User: The target is a protostome dynein light chain: MIRDCDMSEEMQKEAVQQAERAVELHTVEKDIAQYIKKQFDKKYSPPWHCIVGQNFGSYVTHESNHFIYFYVGNLAILLFKTG
The starting antibody Fv is: VH: QVQLPESGPRLVKPSETLSLTCSVSGESIKRVIYEWTWIRQHPGKGLEWIGNINVFEITEYSPSLKTRLTISIDTSKNQFYLRLNSATAADTAVYYCARGSIELDSDDNDFEIIDVWGQGTTVTVSS VL: DIVMTQSPLSLPVTPGEPASISCRSSQSLLDSFGLNLLDWYLQKPGQSPQLLIYLASNRASGVPDRFSGSGSGTYFTLKISRVEAEDVGVYYCMQSLQYPYTFGQGTKVEIK

A model of the two together, with the target as the first chain:
Amino acid sequence: MIRDCDMSEEMQKEAVQQAERAVELHTVEKDIAQYIKKQFDKKYSPPWHCIVGQNFGSYVTHESNHFIYFYVGNLAILLFKTG
Amino acid sequence: QVQLPESGPRLVKPSETLSLTCSVSGESIKRVIYEWTWIRQHPGKGLEWIGNINVFEITEYSPSLKTRLTISIDTSKNQFYLRLNSATAADTAVYYCARGSIELDSDDNDFEIIDVWGQGTTVTVSS
Amino acid sequence: DIVMTQSPLSLPVTPGEPASISCRSSQSLLDSFGLNLLDWYLQKPGQSPQLLIYLASNRASGVPDRFSGSGSGTYFTLKISRVEAEDVGVYYCMQSLQYPYTFGQGTKVEIK
Repeated sequence: MIRDCDMSEEMQKEAVQQAERAVELHTVEKDIAQYIKKQFDKKYSPPWHCIVGQNFGSYVTHESNHFIYFYVGNLAILLFKTG
Repeated sequence: QVQLPESGPRLVKPSETLSLTCSVSGESIKRVIYEWTWIRQHPGKGLEWIGNINVFEITEYSPSLKTRLTISIDTSKNQFYLRLNSATAADTAVYYCARGSIELDSDDNDFEIIDVWGQGTTVTVSS
Repeated sequence: DIVMTQSPLSLPVTPGEPASISCRSSQSLLDSFGLNLLDWYLQKPGQSPQLLIYLASNRASGVPDRFSGSGSGTYFTLKISRVEAEDVGVYYCMQSLQYPYTFGQGTKVEIK
């Protein structure tokens, strides 16, 4: 499930749990991404960014200890904070 | 018709644990869109959001209470719970359980409203 | 925490006349998608709070059209076009932009 992580264990568990809920709330990838991003903004302060899809490349700069890349089913989820 | 009765002891001694139950009736507590919420109202003062829990057991706690606070859910009983350790006189309040609901606007943007409230139960912390 | 400040705290009204309540937040309540995450609640005497207005301006189901909300960012207004006896109680604004959710102090509306 988790492919790459620079994030506290608490945030990591939150990211996975919020993503699992998001895929049950929404079927469209942008709505899944919006939900996850908004939950992290609400709990851990903005600005967070989230990308959801089956097949994408990424190259981002992120705040230290605020990055995770993982899968829920066949969906890849990239979640990170910028300064 | 959804109702959220609160129950539990009305008098709690200082340093003891305040424990409340919210019994959800008229619908299933398991619905993914709901945030099951505790809010309290101090005497002569306004409303204070305490925290919430959902069916995935994701919890959020008010920072001022976080070290003493546990919110839990039992989907088999259709109930969720408040446990506040080390009670003090400052915890005297009317406690409400409430239902938060994740909604979509016309552009499919998420937002939460708190659309159903219990009737409230008064808890007094007194020596 | 986001501080919510209501004005006035007490509002005596004559039935049939308009009423207006303001709510200010210590930071913008506009989320990154353009939603103002500000809701209004009414707590009638002896009752639990009930939702009146969500997203600053939308009436909740069953709320009469004499209630209206407006504002954006840090300043919001609830208006009652013609106050009725059943409108007495304490009105609260609440923000849901960030945890913890926070309420204003309340505005007590009463018939003079």
Where do they meet?

Expert: Mostly on the target's helices. H: and L: mark the antibody's heavy and light chains, unprefixed residues are the target's, and numbering is sequential along each chain. CDR-H1 and CDR-H2 surround Arg21, CDR-H3 reaches His26, Gln34 and Tyr35, and the light chain covers Lys38 and Lys42. All structures here are models, and all outcomes are predictions from them, not measurements.

User: What does H:D108S/L:D31N do?

Expert: Predicted affinity falls. H:Ser108 removes a negative charge near the target's Asp31, but L:Asn31 gives up the salt bridge to Lys38, and the pose shifts. That loss may outweigh the relief.

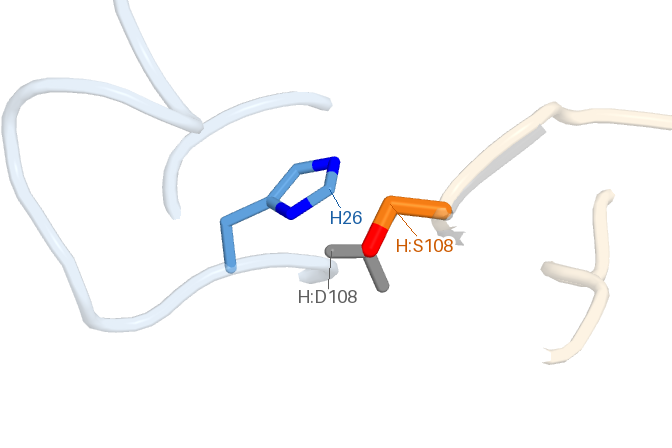
H:D108S near His26, with the old side chain gray, the new one orange and the target blue. These views use one predicted model apiece and draw its polar contacts as dashes; the text counts only contacts that most of the models share.

User: And H:Y34N/H:N54H?

Expert: The calculation strongly disfavors it. Arg21 loses both its hydrogen bond with the H:Tyr34 backbone and its packing against H:Asn54. The antibody shifts, with H:His54 bonding to Gln17, apparently a poor exchange.

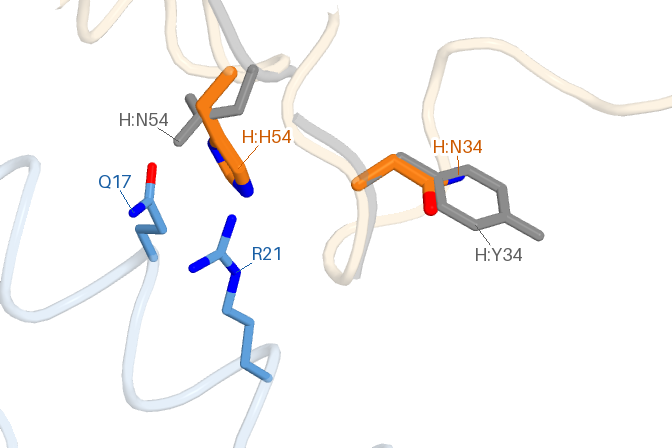
H:Y34N/H:N54H with Gln17 and Arg21.

User: How about L:F33L/L:Q98D?

Expert: It underperforms in silico. The L:Phe33 ring lies against Gln34, Lys37 and Lys38, whereas leucine only grazes Lys38 in an altered pose. L:Asp98 finds no stable partner.

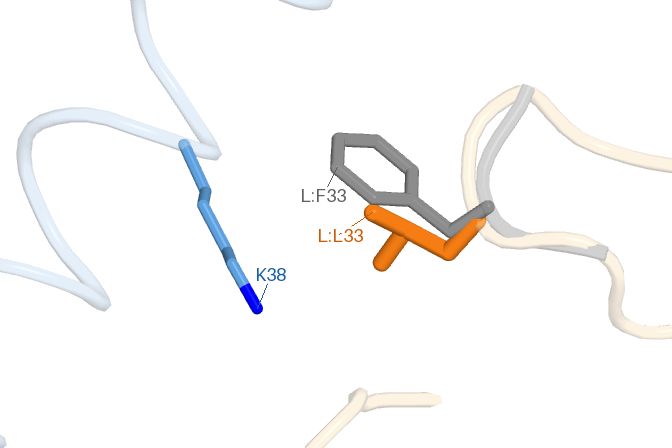
L:F33L beside Lys38.

User: What happens with H:F56L/L:Y99W?

Expert: Predicted binding is weaker. H:Phe56 spans Glu20, Arg21 and Glu24; leucine meets Gln17 and Glu20 as the antibody moves. L:Trp99 loses tyrosine's backbone bond to Lys42 and its packing against Lys42 and Lys43.

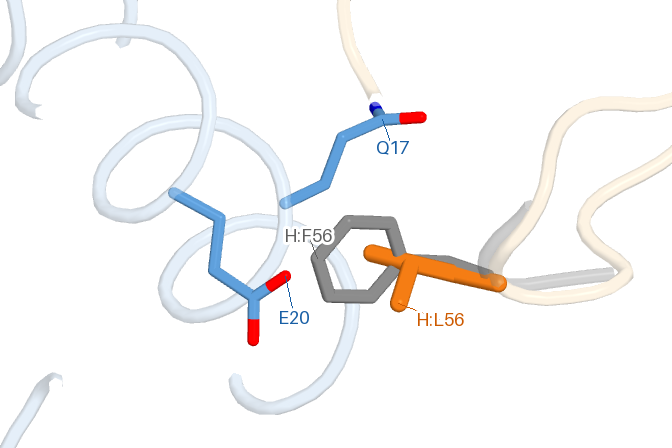
H:F56L with Gln17 and Glu20.

User: And H:T59P/L:F33T?

Expert: Predicted affinity is about level, so the starting design remains the baseline. L:Thr33 lets go of Lys37 but hydrogen-bonds to Lys38, which may compensate. H:Pro59, like the threonine it replaces, only brushes Lys43.

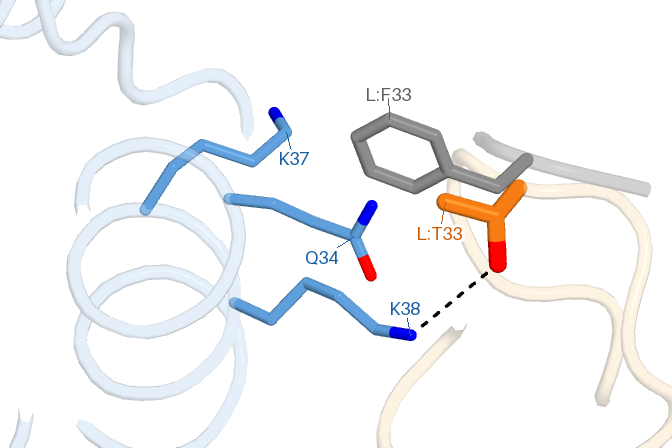
L:F33T with Gln34, Lys37 and Lys38.

User: What about H:N109S/L:Q98L?

Expert: This variant is predicted to strengthen binding and becomes the baseline. H:Ser109 keeps a hydrogen bond to Gln34 and adds one to Lys38, though the H:Asp110 backbone releases Gln34. L:Leu98 rests against Lys42, which glutamine hardly reaches, plausibly suiting the lysine's hydrocarbon stem. Either mutation could be responsible.

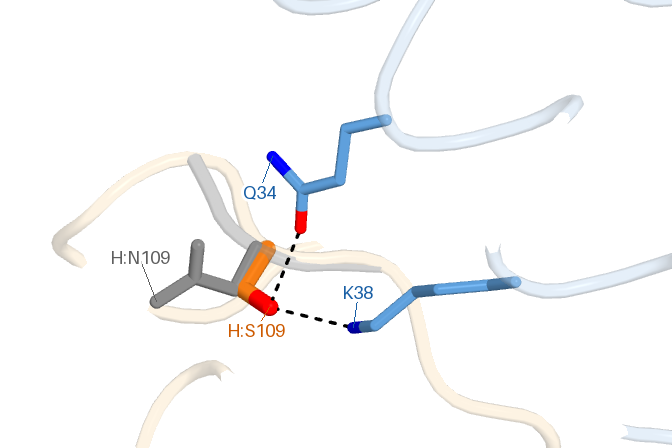
H:N109S with Gln34 and Lys38.

User: How does H:F56L/H:S109D fare?

Expert: It is disfavored by the calculation. H:Leu56 retains only Arg21 among phenylalanine's partners. H:Asp109 holds Gln34 but loses the bond to Lys38, despite their opposite charges.

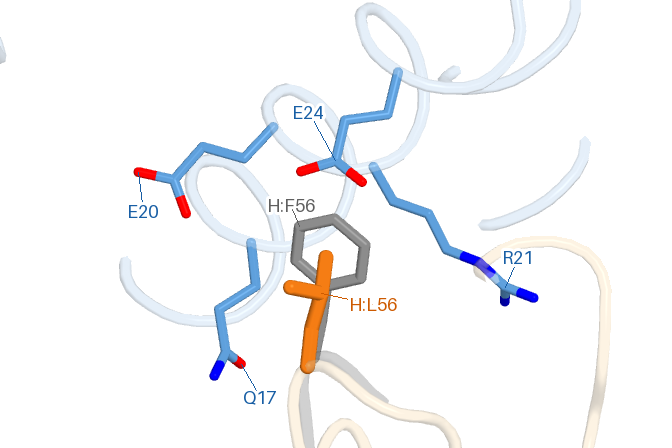
H:F56L with Gln17, Glu20, Arg21 and Glu24.

User: And H:I102M/H:D108N?

Expert: Predicted affinity rises, and both mutations join the baseline. The longer, flexible H:Met102 settles against Tyr35, which isoleucine only skims. H:Asn108 removes the like charge near the target's Asp31 and gains a backbone hydrogen bond to Gln34. Together these seem to outweigh the lost H:Tyr34 backbone bond to Arg21.

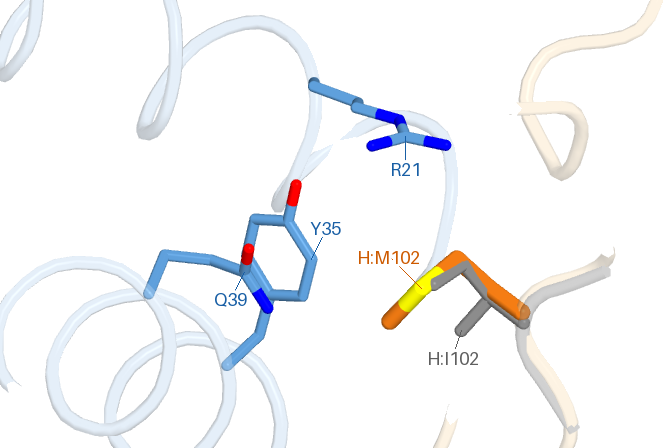
H:I102M with Arg21, Tyr35 and Gln39.

User: What does H:E60R/H:D110S do?

Expert: Predicted binding is much weaker. Reversing the charge of H:Glu60 removes its salt bridge to Lys43 and leaves arginine without a steady contact. H:Ser110 stays on Tyr35 but trades bonds with His26 and Lys38 for one with Gln39, and the pose changes.

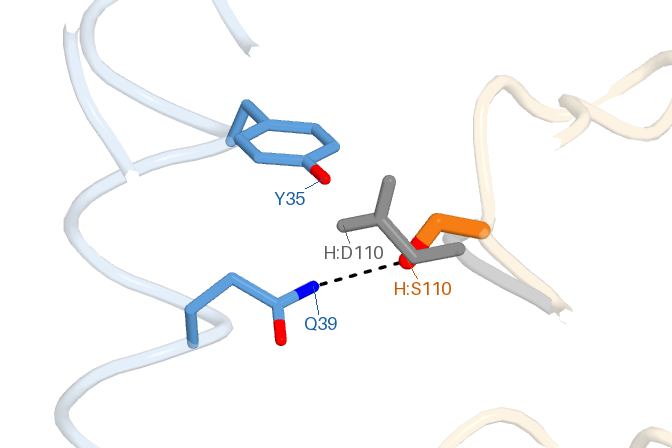
H:D110S with Tyr35 and Gln39.

User: How about H:S109L/L:S32D?

Expert: The calculation shows no clear preference, so the baseline stands. L:Asp32 turns a marginal contact with Lys37 into a salt bridge, but sits near the negative Asp41, while H:Leu109 forfeits the Lys38 hydrogen bond. The effects may cancel.

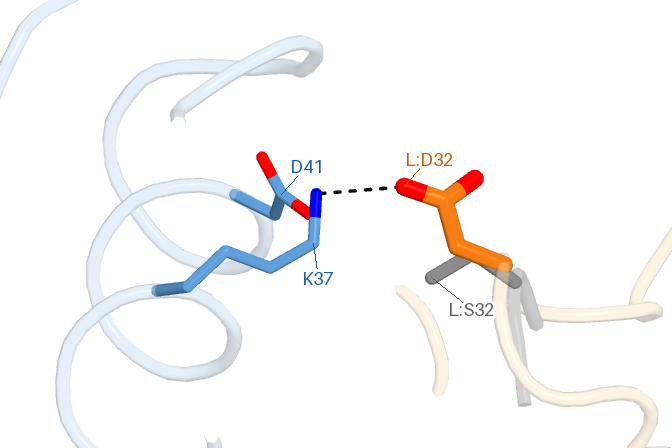
L:S32D with Lys37 and Asp41.

User: And H:F56R/H:I58V?

Expert: Predicted affinity falls sharply. H:Arg56 forms salt bridges with Glu20 and Glu24 but loses the backbone bond to Gln17 and the packing against Glu24. H:Val58 keeps Gln17 and Gln18 and adds Glu14. These contacts do not readily explain so large a drop; perhaps exposed charge pairs cannot replace a broad ring.

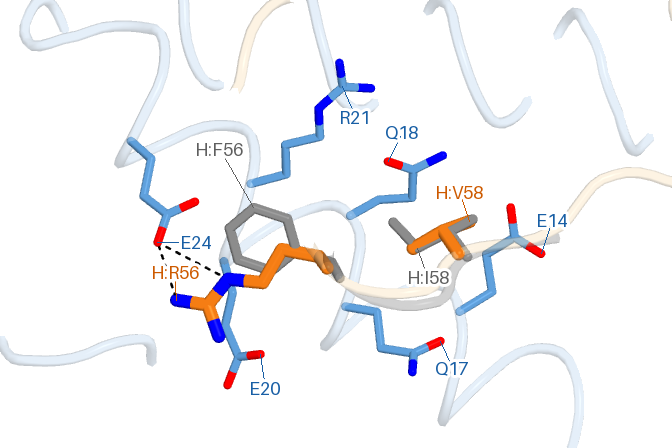
H:F56R/H:I58V with Glu14, Gln17, Gln18, Glu20, Arg21 and Glu24.

User: What happens with H:V32F/H:F56L?

Expert: It underperforms in silico by a wide margin. The bulkier H:Phe32 loses valine's hydrophobic contact with Leu25, H:Leu56 again holds only Arg21, and H:Met102 comes off Tyr35. Thinner packing is a likely cause.

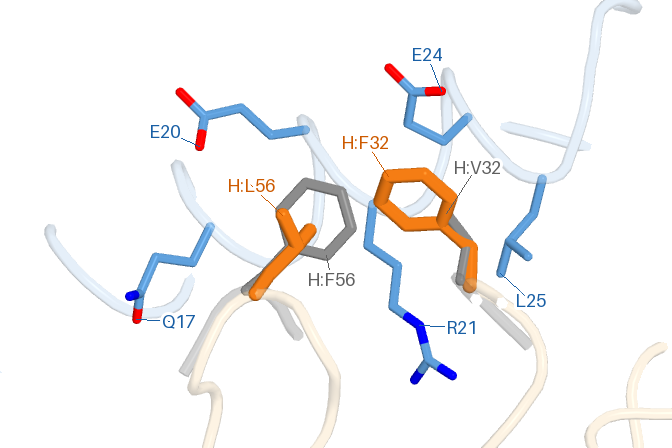
H:V32F/H:F56L with Gln17, Glu20, Arg21, Glu24 and Leu25.

User: What about H:I58V/L:F33M?

Expert: The pair is predicted to weaken binding. H:Val58 again adds Glu14, while L:Met33 keeps Gln34 but leaves Lys37 and Lys38. Uncovering those lysines may be the cost, although valine could contribute.

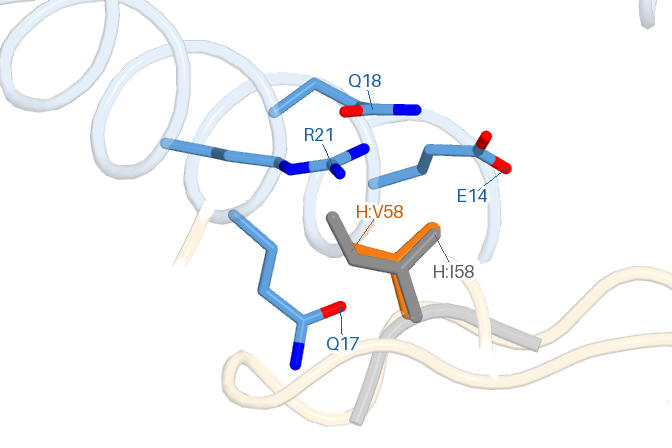
H:I58V with Glu14, Gln17, Gln18 and Arg21.

User: And H:F56Y/L:S96Y?

Expert: The calculation disfavors it. H:Tyr56 replaces packing against Glu24 with a hydrogen bond, and H:Asp110 slips off Tyr35. L:Tyr96 adds bulk yet, like serine, scarcely meets Lys42.

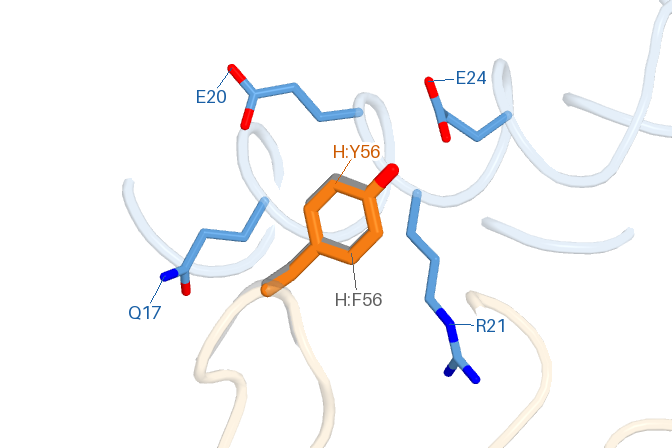
H:F56Y with Gln17, Glu20, Arg21 and Glu24.

User: How does H:I58H/H:M102D fare?

Expert: It is heavily disfavored by the calculation. No reliable pose emerges, so the new contacts are unknown. Polar side chains may be ill suited where H:Ile58 lies against Gln17 and Gln18, or H:Met102 against Tyr35.

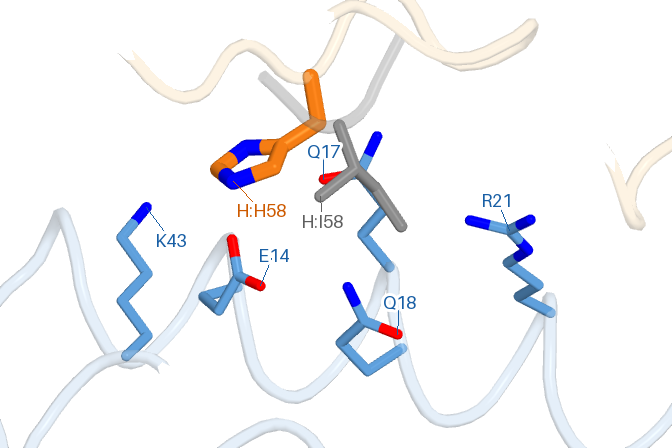
H:I58H with Glu14, Gln17, Gln18, Arg21 and Lys43.

User: Which design comes out best?

Expert: The one carrying H:I102M/H:D108N/H:N109S/L:Q98L, which outperforms the start in silico and has a confidently modeled interface: VH: QVQLPESGPRLVKPSETLSLTCSVSGESIKRVIYEWTWIRQHPGKGLEWIGNINVFEITEYSPSLKTRLTISIDTSKNQFYLRLNSATAADTAVYYCARGSMELDSDNSDFEIIDVWGQGTTVTVSS VL: DIVMTQSPLSLPVTPGEPASISCRSSQSLLDSFGLNLLDWYLQKPGQSPQLLIYLASNRASGVPDRFSGSGSGTYFTLKISRVEAEDVGVYYCMQSLLYPYTFGQGTKVEIK

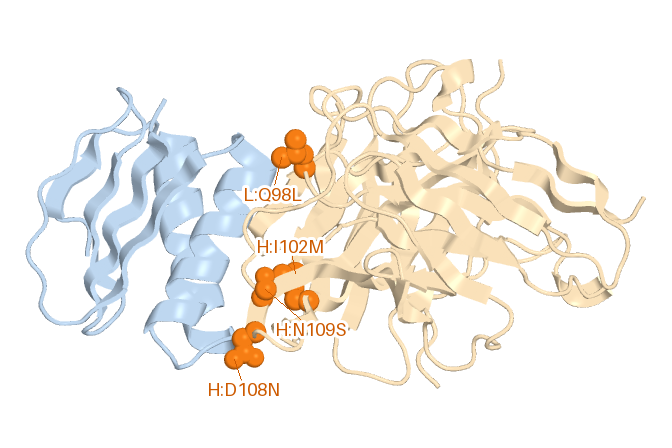
The final complex, with the target pale blue, the antibody pale orange and the mutated side chains as orange spheres.

User: What does this target want from a binder?

Expert: Mutations come in pairs here, so preferences at single positions are inferences. The predictions favor enclosing Arg21, with H:Glu35 supplying a salt bridge, H:Asn54 and H:Phe56 packing against it, and aliphatic H:Val32 and H:Ile58 nearby. In CDR-H3, they favor hydrophobic H:Met102 on Tyr35, neutral polar H:Asn108 and H:Ser109 by Gln34 and Lys38, and H:Asp110 bonded to His26.

The target's lysines appear to want both charge partners and packing: acidic L:Asp31 for Lys38 and H:Glu60 for Lys43, with L:Phe33 against Lys37 and Lys38, and L:Leu98, L:Tyr99 and L:Tyr101 around Lys42. A hydrogen-bonding threonine seems tolerable in place of L:Phe33.

The predictions argue against removing those acids, enlarging H:Val32, making the hydrophobic positions polar, or replacing H:Phe56, even when the replacement offers new salt bridges or hydrogen bonds.